# Fitting a helical minibinder to a hemerythrin-like protein

The surface this binder covers is mostly helical, with a hydrophobic patch bordered by arginines, glutamines and acidic side chains. It belongs to a hemerythrin-like domain-containing protein from Alphaproteobacteria, and the 80-residue minibinder lays two helices against it.

Target sequence: MTDLSTQLLDDLSLNEAGRPKAPPVPEATDIHRRQGRQLAAIHRHYLMEMAQIGAVLARIEAGDTPPEHLKRIVLSLDMAENFRAFGSLCGRECQVLKFHHDIEGADMFPRIEAAGGGKFRDIVAKLKAEHEVVHELIIRLGRAAEALAEDPRDANFVQAATTFRKLEEVVRSHFGYEETELAEAIGYYLGAI

Starting binder sequence: GAEEIRAEAERKRIPYFKEYKDKQWNLKQELEAAKKSPASTPEDIREYYAQGFRIFMNFLFSLDAVEVELEAKLAALAAQ

Backbone model:
Amino acid sequence: MTDLSTQLLDDLSLNEAGRPKAPPVPEATDIHRRQGRQLAAIHRHYLMEMAQIGAVLARIEAGDTPPEHLKRIVLSLDMAENFRAFGSLCGRECQVLKFHHDIEGADMFPRIEAAGGGKFRDIVAKLKAEHEVVHELIIRLGRAAEALAEDPRDANFVQAATTFRKLEEVVRSHFGYEETELAEAIGYYLGAI
Amino acid sequence: GAEEIRAEAERKRIPYFKEYKDKQWNLKQELEAAKKSPASTPEDIREYYAQGFRIFMNFLFSLDAVEVELEAKLAALAAQ
Repeated sequence: MTDLSTQLLDDLSLNEAGRPKAPPVPEATDIHRRQGRQLAAIHRHYLMEMAQIGAVLARIEAGDTPPEHLKRIVLSLDMAENFRAFGSLCGRECQVLKFHHDIEGADMFPRIEAAGGGKFRDIVAKLKAEHEVVHELIIRLGRAAEALAEDPRDANFVQAATTFRKLEEVVRSHFGYEETELAEAIGYYLGAI
Repeated sequence: GAEEIRAEAERKRIPYFKEYKDKQWNLKQELEAAKKSPASTPEDIREYYAQGFRIFMNFLFSLDAVEVELEAKLAALAAQ
């Protein structure tokens, strides 16, 4: 296992070009595909939660206007509220997202591998590797959010915002890959249990 | 019309999402406590993940039921 904790933020990547395709499931019906497609609805919900976090970041960015130096005390009160909202949304939602991946890795993916007779091994391995990138970014974001809450200065804000935007980019790509490749298998292999 | 039917489906999804998030959050807290207990076995830990999988699949099927109803209502509207 590569120690991702030592990599630069820009070097944390999914290696999208190296993504294997899932084998087809010719036995799957349109009902199985519809049922598995609900994974995308679940993922869309996570992305909508992230968009709310992004809106808080945008509000923080907009609130720091240079010609308004005389209003620094008022902006400071708004900034404290905005930082608290950011930390709250990131904290619980990031933990729920990580747990979603933990359930996939510990239970759902083994079920798919077993049911498929091993033919899903490569894609499951790839998805698990992508989970490790997401989890490293969640860890870094949590640290950046804590640092920002304790000491709300521009450098801490930039670190938190940059880490969040990297996480959002990575999560969006990861979800798209999983939805495209595994919805059929989820519906067919797991829908009866 | 169609816009109203889609909005109704979205409103029906909201409580399912809330229920799912709350159940998974509570399960995660229980799992973290179990990991700290010296009485917990590896089988006990695996059962938490199996329960998490069941919560996920039940949620997936709840969303599918909303989609089936949405599709039926849109088809009925188009037949008018």

All structures and outcomes here are computed predictions, with no experimental check. Each round makes replacements in the parent sequence, the best binder so far, and is compared with it.

## Along the second helix

What happens when binder Phe53 becomes Trp? Phe53 lies against target Asp107, Met108, Arg111, Leu190 and Ile193. The variant ranks worse. Trp keeps all but Ile193, while binder Phe56 loses target Met108 and binder Phe61 loses target Gln35, suggesting that the larger ring unsettles its neighbours.

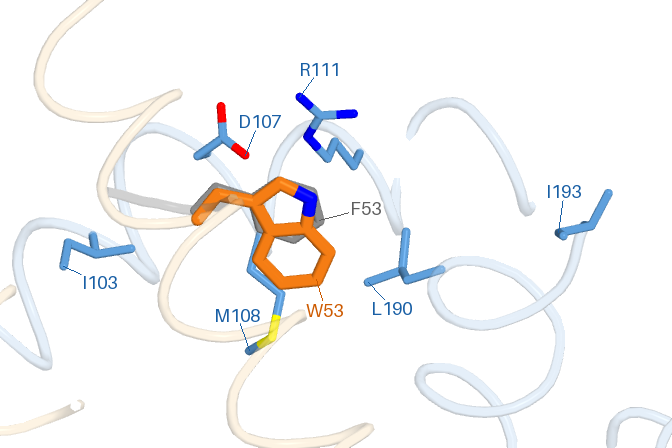
Phe53 (gray) to Trp (orange), with target residues in blue, including Asp107, Met108, Arg111 and Leu190. Each close-up shows one of several predicted models, with close polar atoms joined by dashes; the text goes by what most predictions agree on, which may be fewer bonds.

How do Asp64 to Pro and Glu71 to Asp fare together? Asp64 forms a salt bridge with target Arg34 and touches Gln35; binder Glu71 only grazes the target. The pair scores far below the parent sequence. Asp71 now bridges to Arg34, but Pro64 makes no lasting contact. Proline may distort the helix, though neither replacement is tested alone.

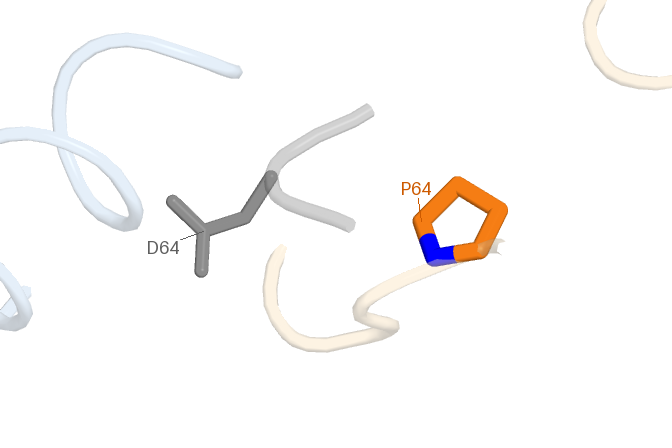
Asp64 to Pro, with the old binder overlaid on the new pose and no target residue near enough to draw.

What about Phe56 to Val with Glu71 to Gln? The Phe56 ring meets target Leu39, Ile42 and Met108. Predicted affinity is essentially unchanged. Val56 just brushes Ile42 and Gln71 has no stable partner, but binder Met57 gains target Ile186, perhaps compensating.

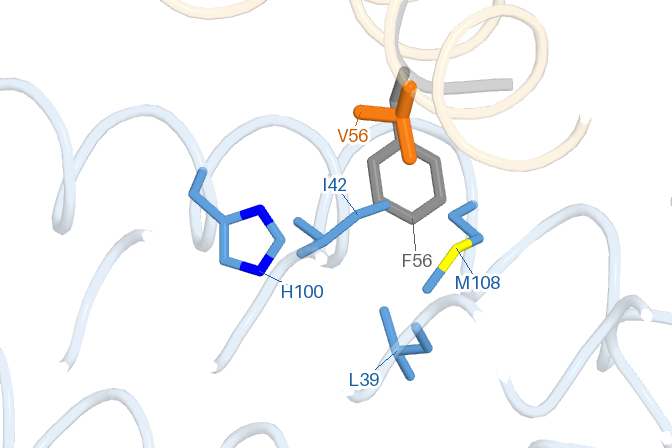
Phe56 to Val, beside target Leu39, Ile42, His100 and Met108.

What follows from Asp64 to Tyr alone? This replaces the carboxylate paired with target Arg34. The modelled interaction gets much weaker, and the binder cannot be placed reliably. Lost charge pairing and added bulk are both plausible causes.

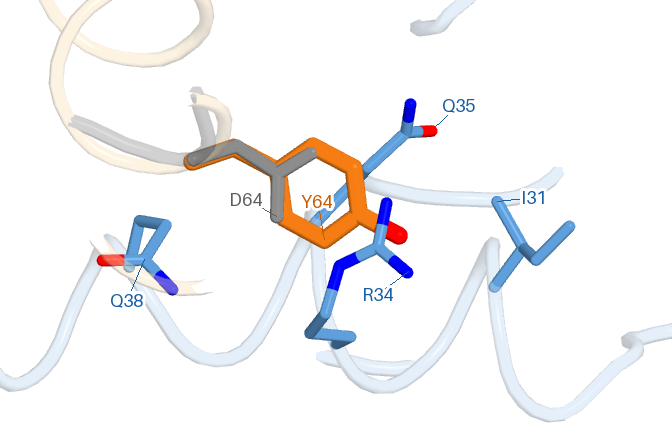
Asp64 to Tyr, overlaid on the earlier pose near target Arg34, Gln35 and Gln38.

## Around the rim and the target's Gln38 helix

Does Glu32 to Asp matter? This first-helix residue makes no sustained contact with the target. The ranking holds steady. Asp also stays clear, so shortening the side chain probably changes little.

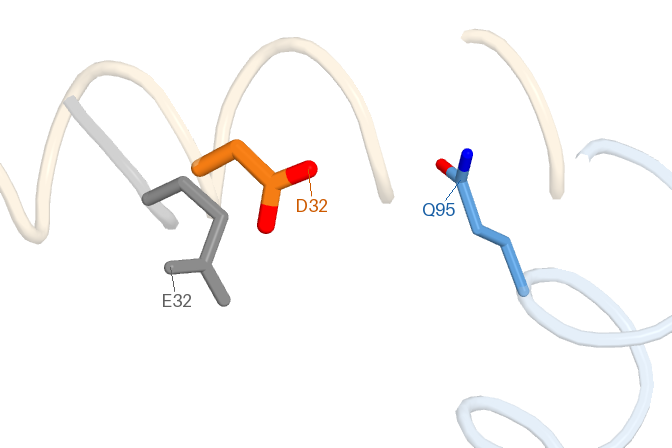
Glu32 to Asp, with target Gln95.

Where does Phe61 to Asn rank? Phe61 rests on target Gln35 and the loop residue Gly191. The variant comes out about level. Asn only skims Gly191, which suggests that the ring contributes little.

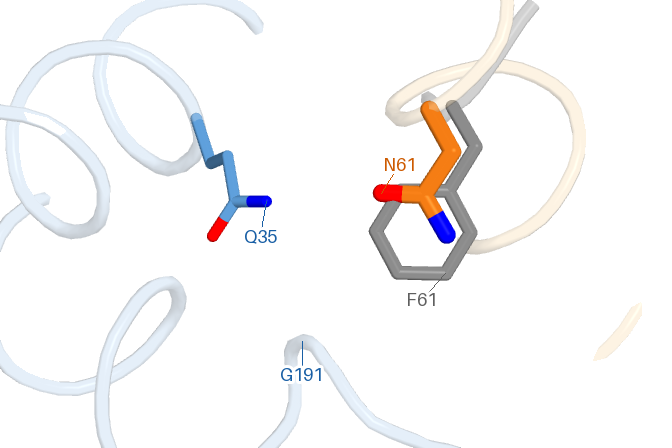
Phe61 to Asn, near target Gln35 and Gly191.

What does Leu63 to Phe do? Leu63 touches only target Gln38. Predicted affinity increases, and this variant becomes the parent sequence. Phe keeps Gln38 and reaches target Ala41, Ile42 and His45, apparently covering surface that leucine leaves open. Binder Glu10 and Arg13 also gain contact with His45, and binder Phe17 with target Tyr46.

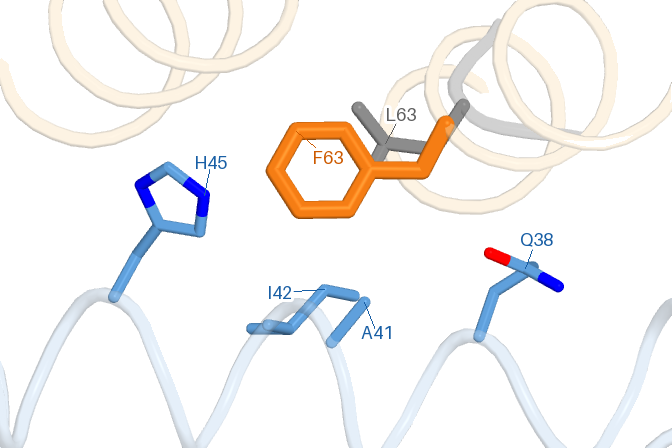
Leu63 to Phe, against target Gln38, Ala41, Ile42 and His45.

How does Phe61 to Gln compare? In this parent sequence, Phe61 touches target Gly191. The round brings no appreciable change. Gln finds no regular partner, again implying that the loop contact is dispensable.

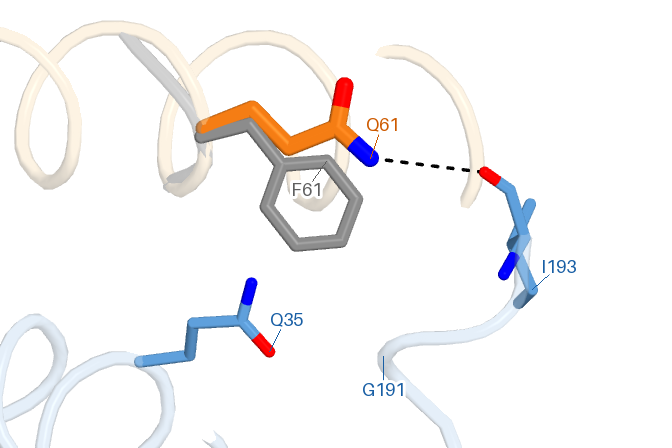
Phe61 to Gln, with target Gln35, Gly191 and Ile193.

Is Glu67 to Leu expected to help or hurt? Glu67 lies along target Arg34 and Gln38. The replacement is expected to hurt badly. Leu touches the same residues, so local contacts do not explain the drop, although an acid may suit this arginine-rich edge. Farther away, binder Tyr20, Trp25 and Leu31 lose contact with target His100, Arg92 and Phe99, respectively, and binder Lys21 approaches the similarly charged Arg92.

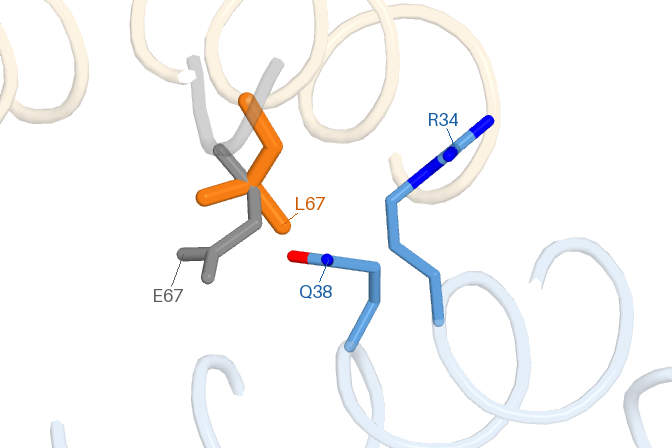
Glu67 to Leu, beside target Arg34 and Gln38.

## Across the central face

What comes of Ala50 to His? Ala50 scarcely reaches target Asp107 and Arg111. The modelled interaction stays about as strong. His leans on Asp107 and hydrogen-bonds to it, a gain perhaps offset by the cost of displacing water.

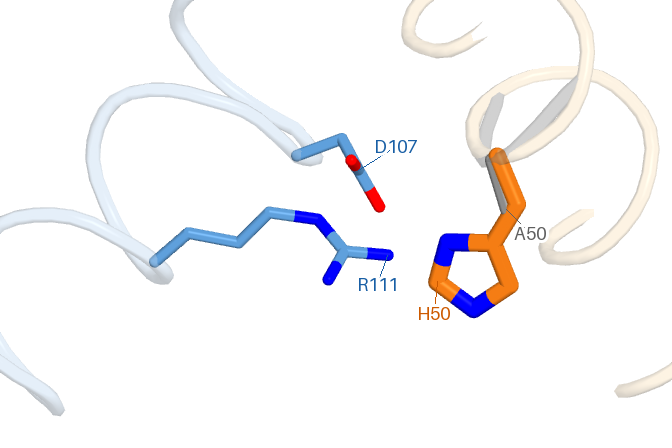
Ala50 to His, near target Asp107 and Arg111.

And if Phe63 to Val accompanies Asp64 to Leu? Phe63 covers target Gln38, Ala41, Ile42 and His45, while binder Asp64 pairs with target Arg34. The variant ranks far worse, with no dependable binding arrangement. Losing either the ring or the charge could be responsible; this round cannot separate them.

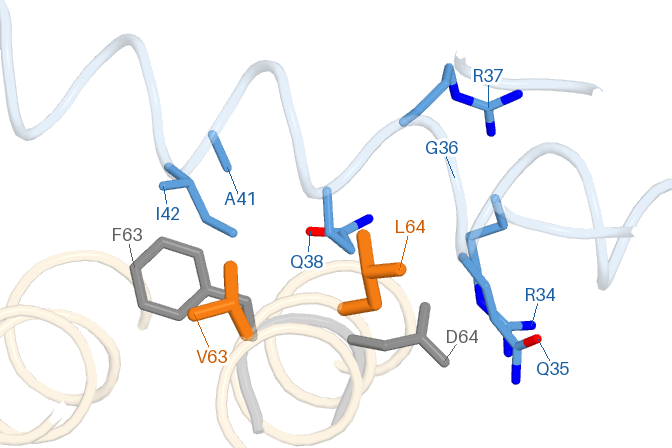
Phe63 to Val and Asp64 to Leu, overlaid on the earlier pose near target Arg34, Gln38, Ala41 and Ile42.

What is the effect of Tyr20 to Phe? The hydroxyl of this first-helix tyrosine hydrogen-bonds to target His100. Predicted affinity hardly moves. Phe settles against target Tyr46, and binder Gln24 loses target Phe99. The hydrogen bond appears to be optional.

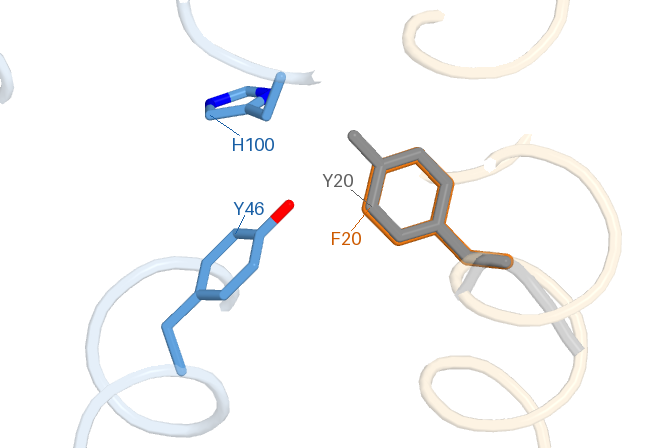
Tyr20 to Phe, with target Tyr46 and His100.

How does the interface respond to Leu60 to Gln? Leu60 sits among target Gln35, Gln38 and Ile42. Predicted affinity decreases sharply. The new side chain keeps Gln38 and hydrogen-bonds to the Gln35 backbone, but it and binder Phe59 lose Ile42, and binder Phe56 loses target Met108. A polar amide probably disrupts this hydrophobic cluster.

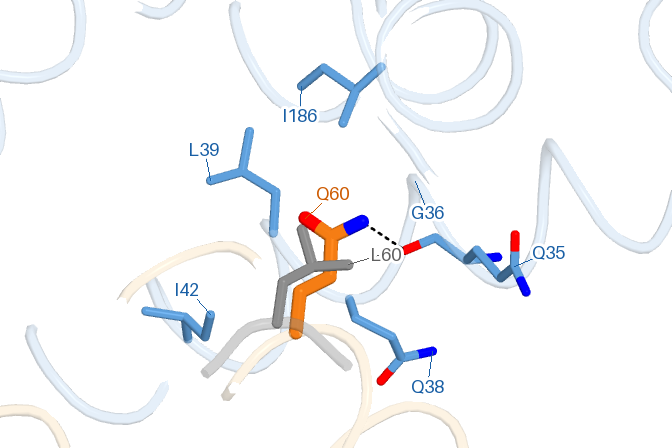
Leu60 to Gln, among target Gln35, Gln38, Leu39 and Ile42.

## Facing the target's Phe99 and Asp107

What do Arg46 to Gln and Phe59 to Leu do together? Arg46 has no consistent partner, and Phe59 touches target Ile42. The pair scores above the parent sequence, and both replacements are carried forward. Gln46 hydrogen-bonds to target Asp107 and the Ala106 backbone, while binder Leu59 retains Ile42. Binder Tyr20 switches its hydrogen bond from target His100 to Tyr46, and binder Tyr49 gains target Phe99. The new bonds may contribute, but neither replacement can be credited alone.

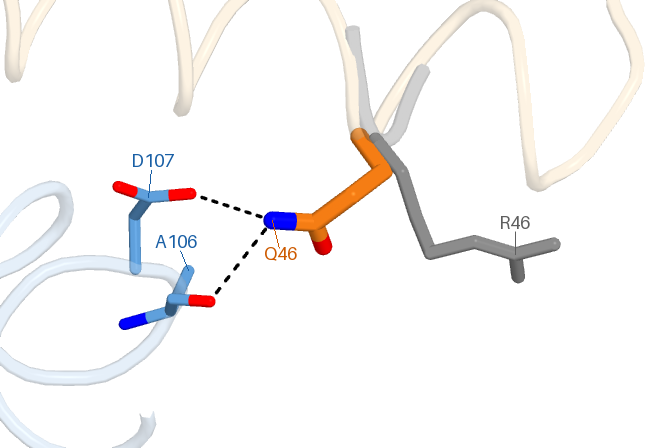
Arg46 to Gln, beside target Ala106 and Asp107.

Where do Phe17 to Trp and Phe53 to Tyr leave the design? Phe17 meets target His45, Tyr46 and Glu49; binder Phe53 meets target Asp107, Met108, Arg111 and Leu190. The result is roughly a tie. Trp17 adds a hydrogen bond to Glu49, Tyr53 loses Leu190, and binder Arg13 slips off target Ala41 and His45. Gains and losses may cancel.

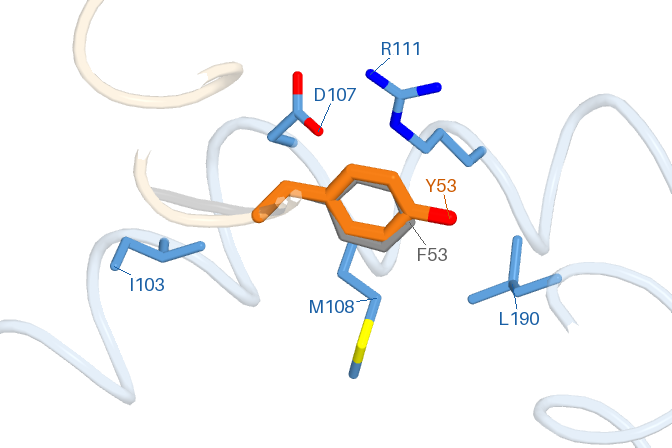
Phe53 to Tyr, with target Asp107, Met108, Arg111 and Leu190.

How does Gln24 to Leu fare with Phe61 to Arg? Gln24 touches target Phe99, and binder Phe61 touches target Gly191 and Ala192. The variant ranks alongside the parent sequence, which is retained. Leu24 adds target Val96, His100 and Ile103, and binder Arg61 hydrogen-bonds to the target backbone at Gly191 and Ile193. These extra contacts bring no predicted benefit, for reasons the structure leaves unclear.

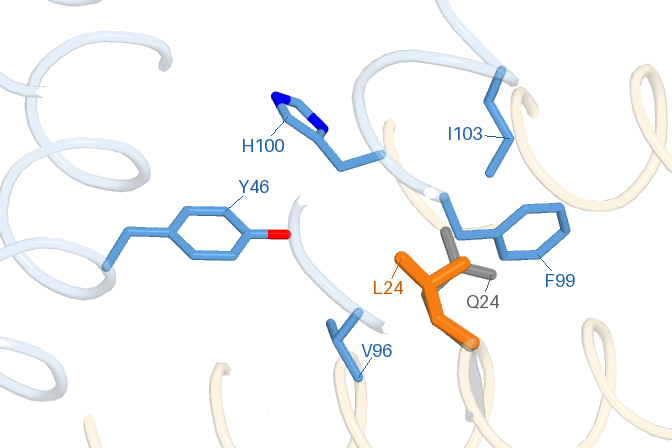
Gln24 to Leu, near target Val96, Phe99, His100 and Ile103.

## The whole interface

The best design combines Arg46 to Gln, Phe59 to Leu and Leu63 to Phe. It ranks far better than the start, and its interface is predicted with confidence.

Final binder sequence: GAEEIRAEAERKRIPYFKEYKDKQWNLKQELEAAKKSPASTPEDIQEYYAQGFRIFMNLLFSFDAVEVELEAKLAALAAQ

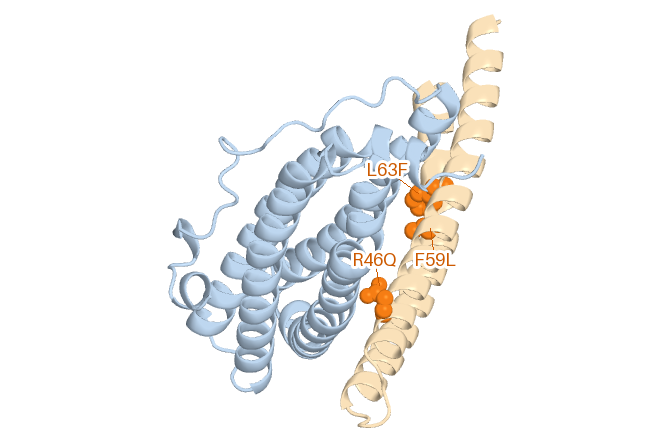
The final complex, with the target pale blue, the binder pale orange and side chains that differ from the start as orange spheres.

The predictions favor a second helix with a hydrophobic centre: Phe63 across target Gln38 to His45, a nonpolar Leu60, and Phe rather than Trp at binder position 53, against target Met108 and Leu190. They also favor keeping the binder's acidic Asp64 and Glu67 near target Arg34, and combining binder Gln46 with Leu59. On the first helix, Phe17, Lys21 and Trp25 supply aromatic contacts and salt bridges, though their individual importance is untested.

Binder positions 32 and 61 tolerate the replacements tried. The changes to avoid are removing the acid at 64 or 67, putting a polar side chain at 60, and crowding position 53. An added hydrogen bond or contact does not by itself mean higher predicted affinity.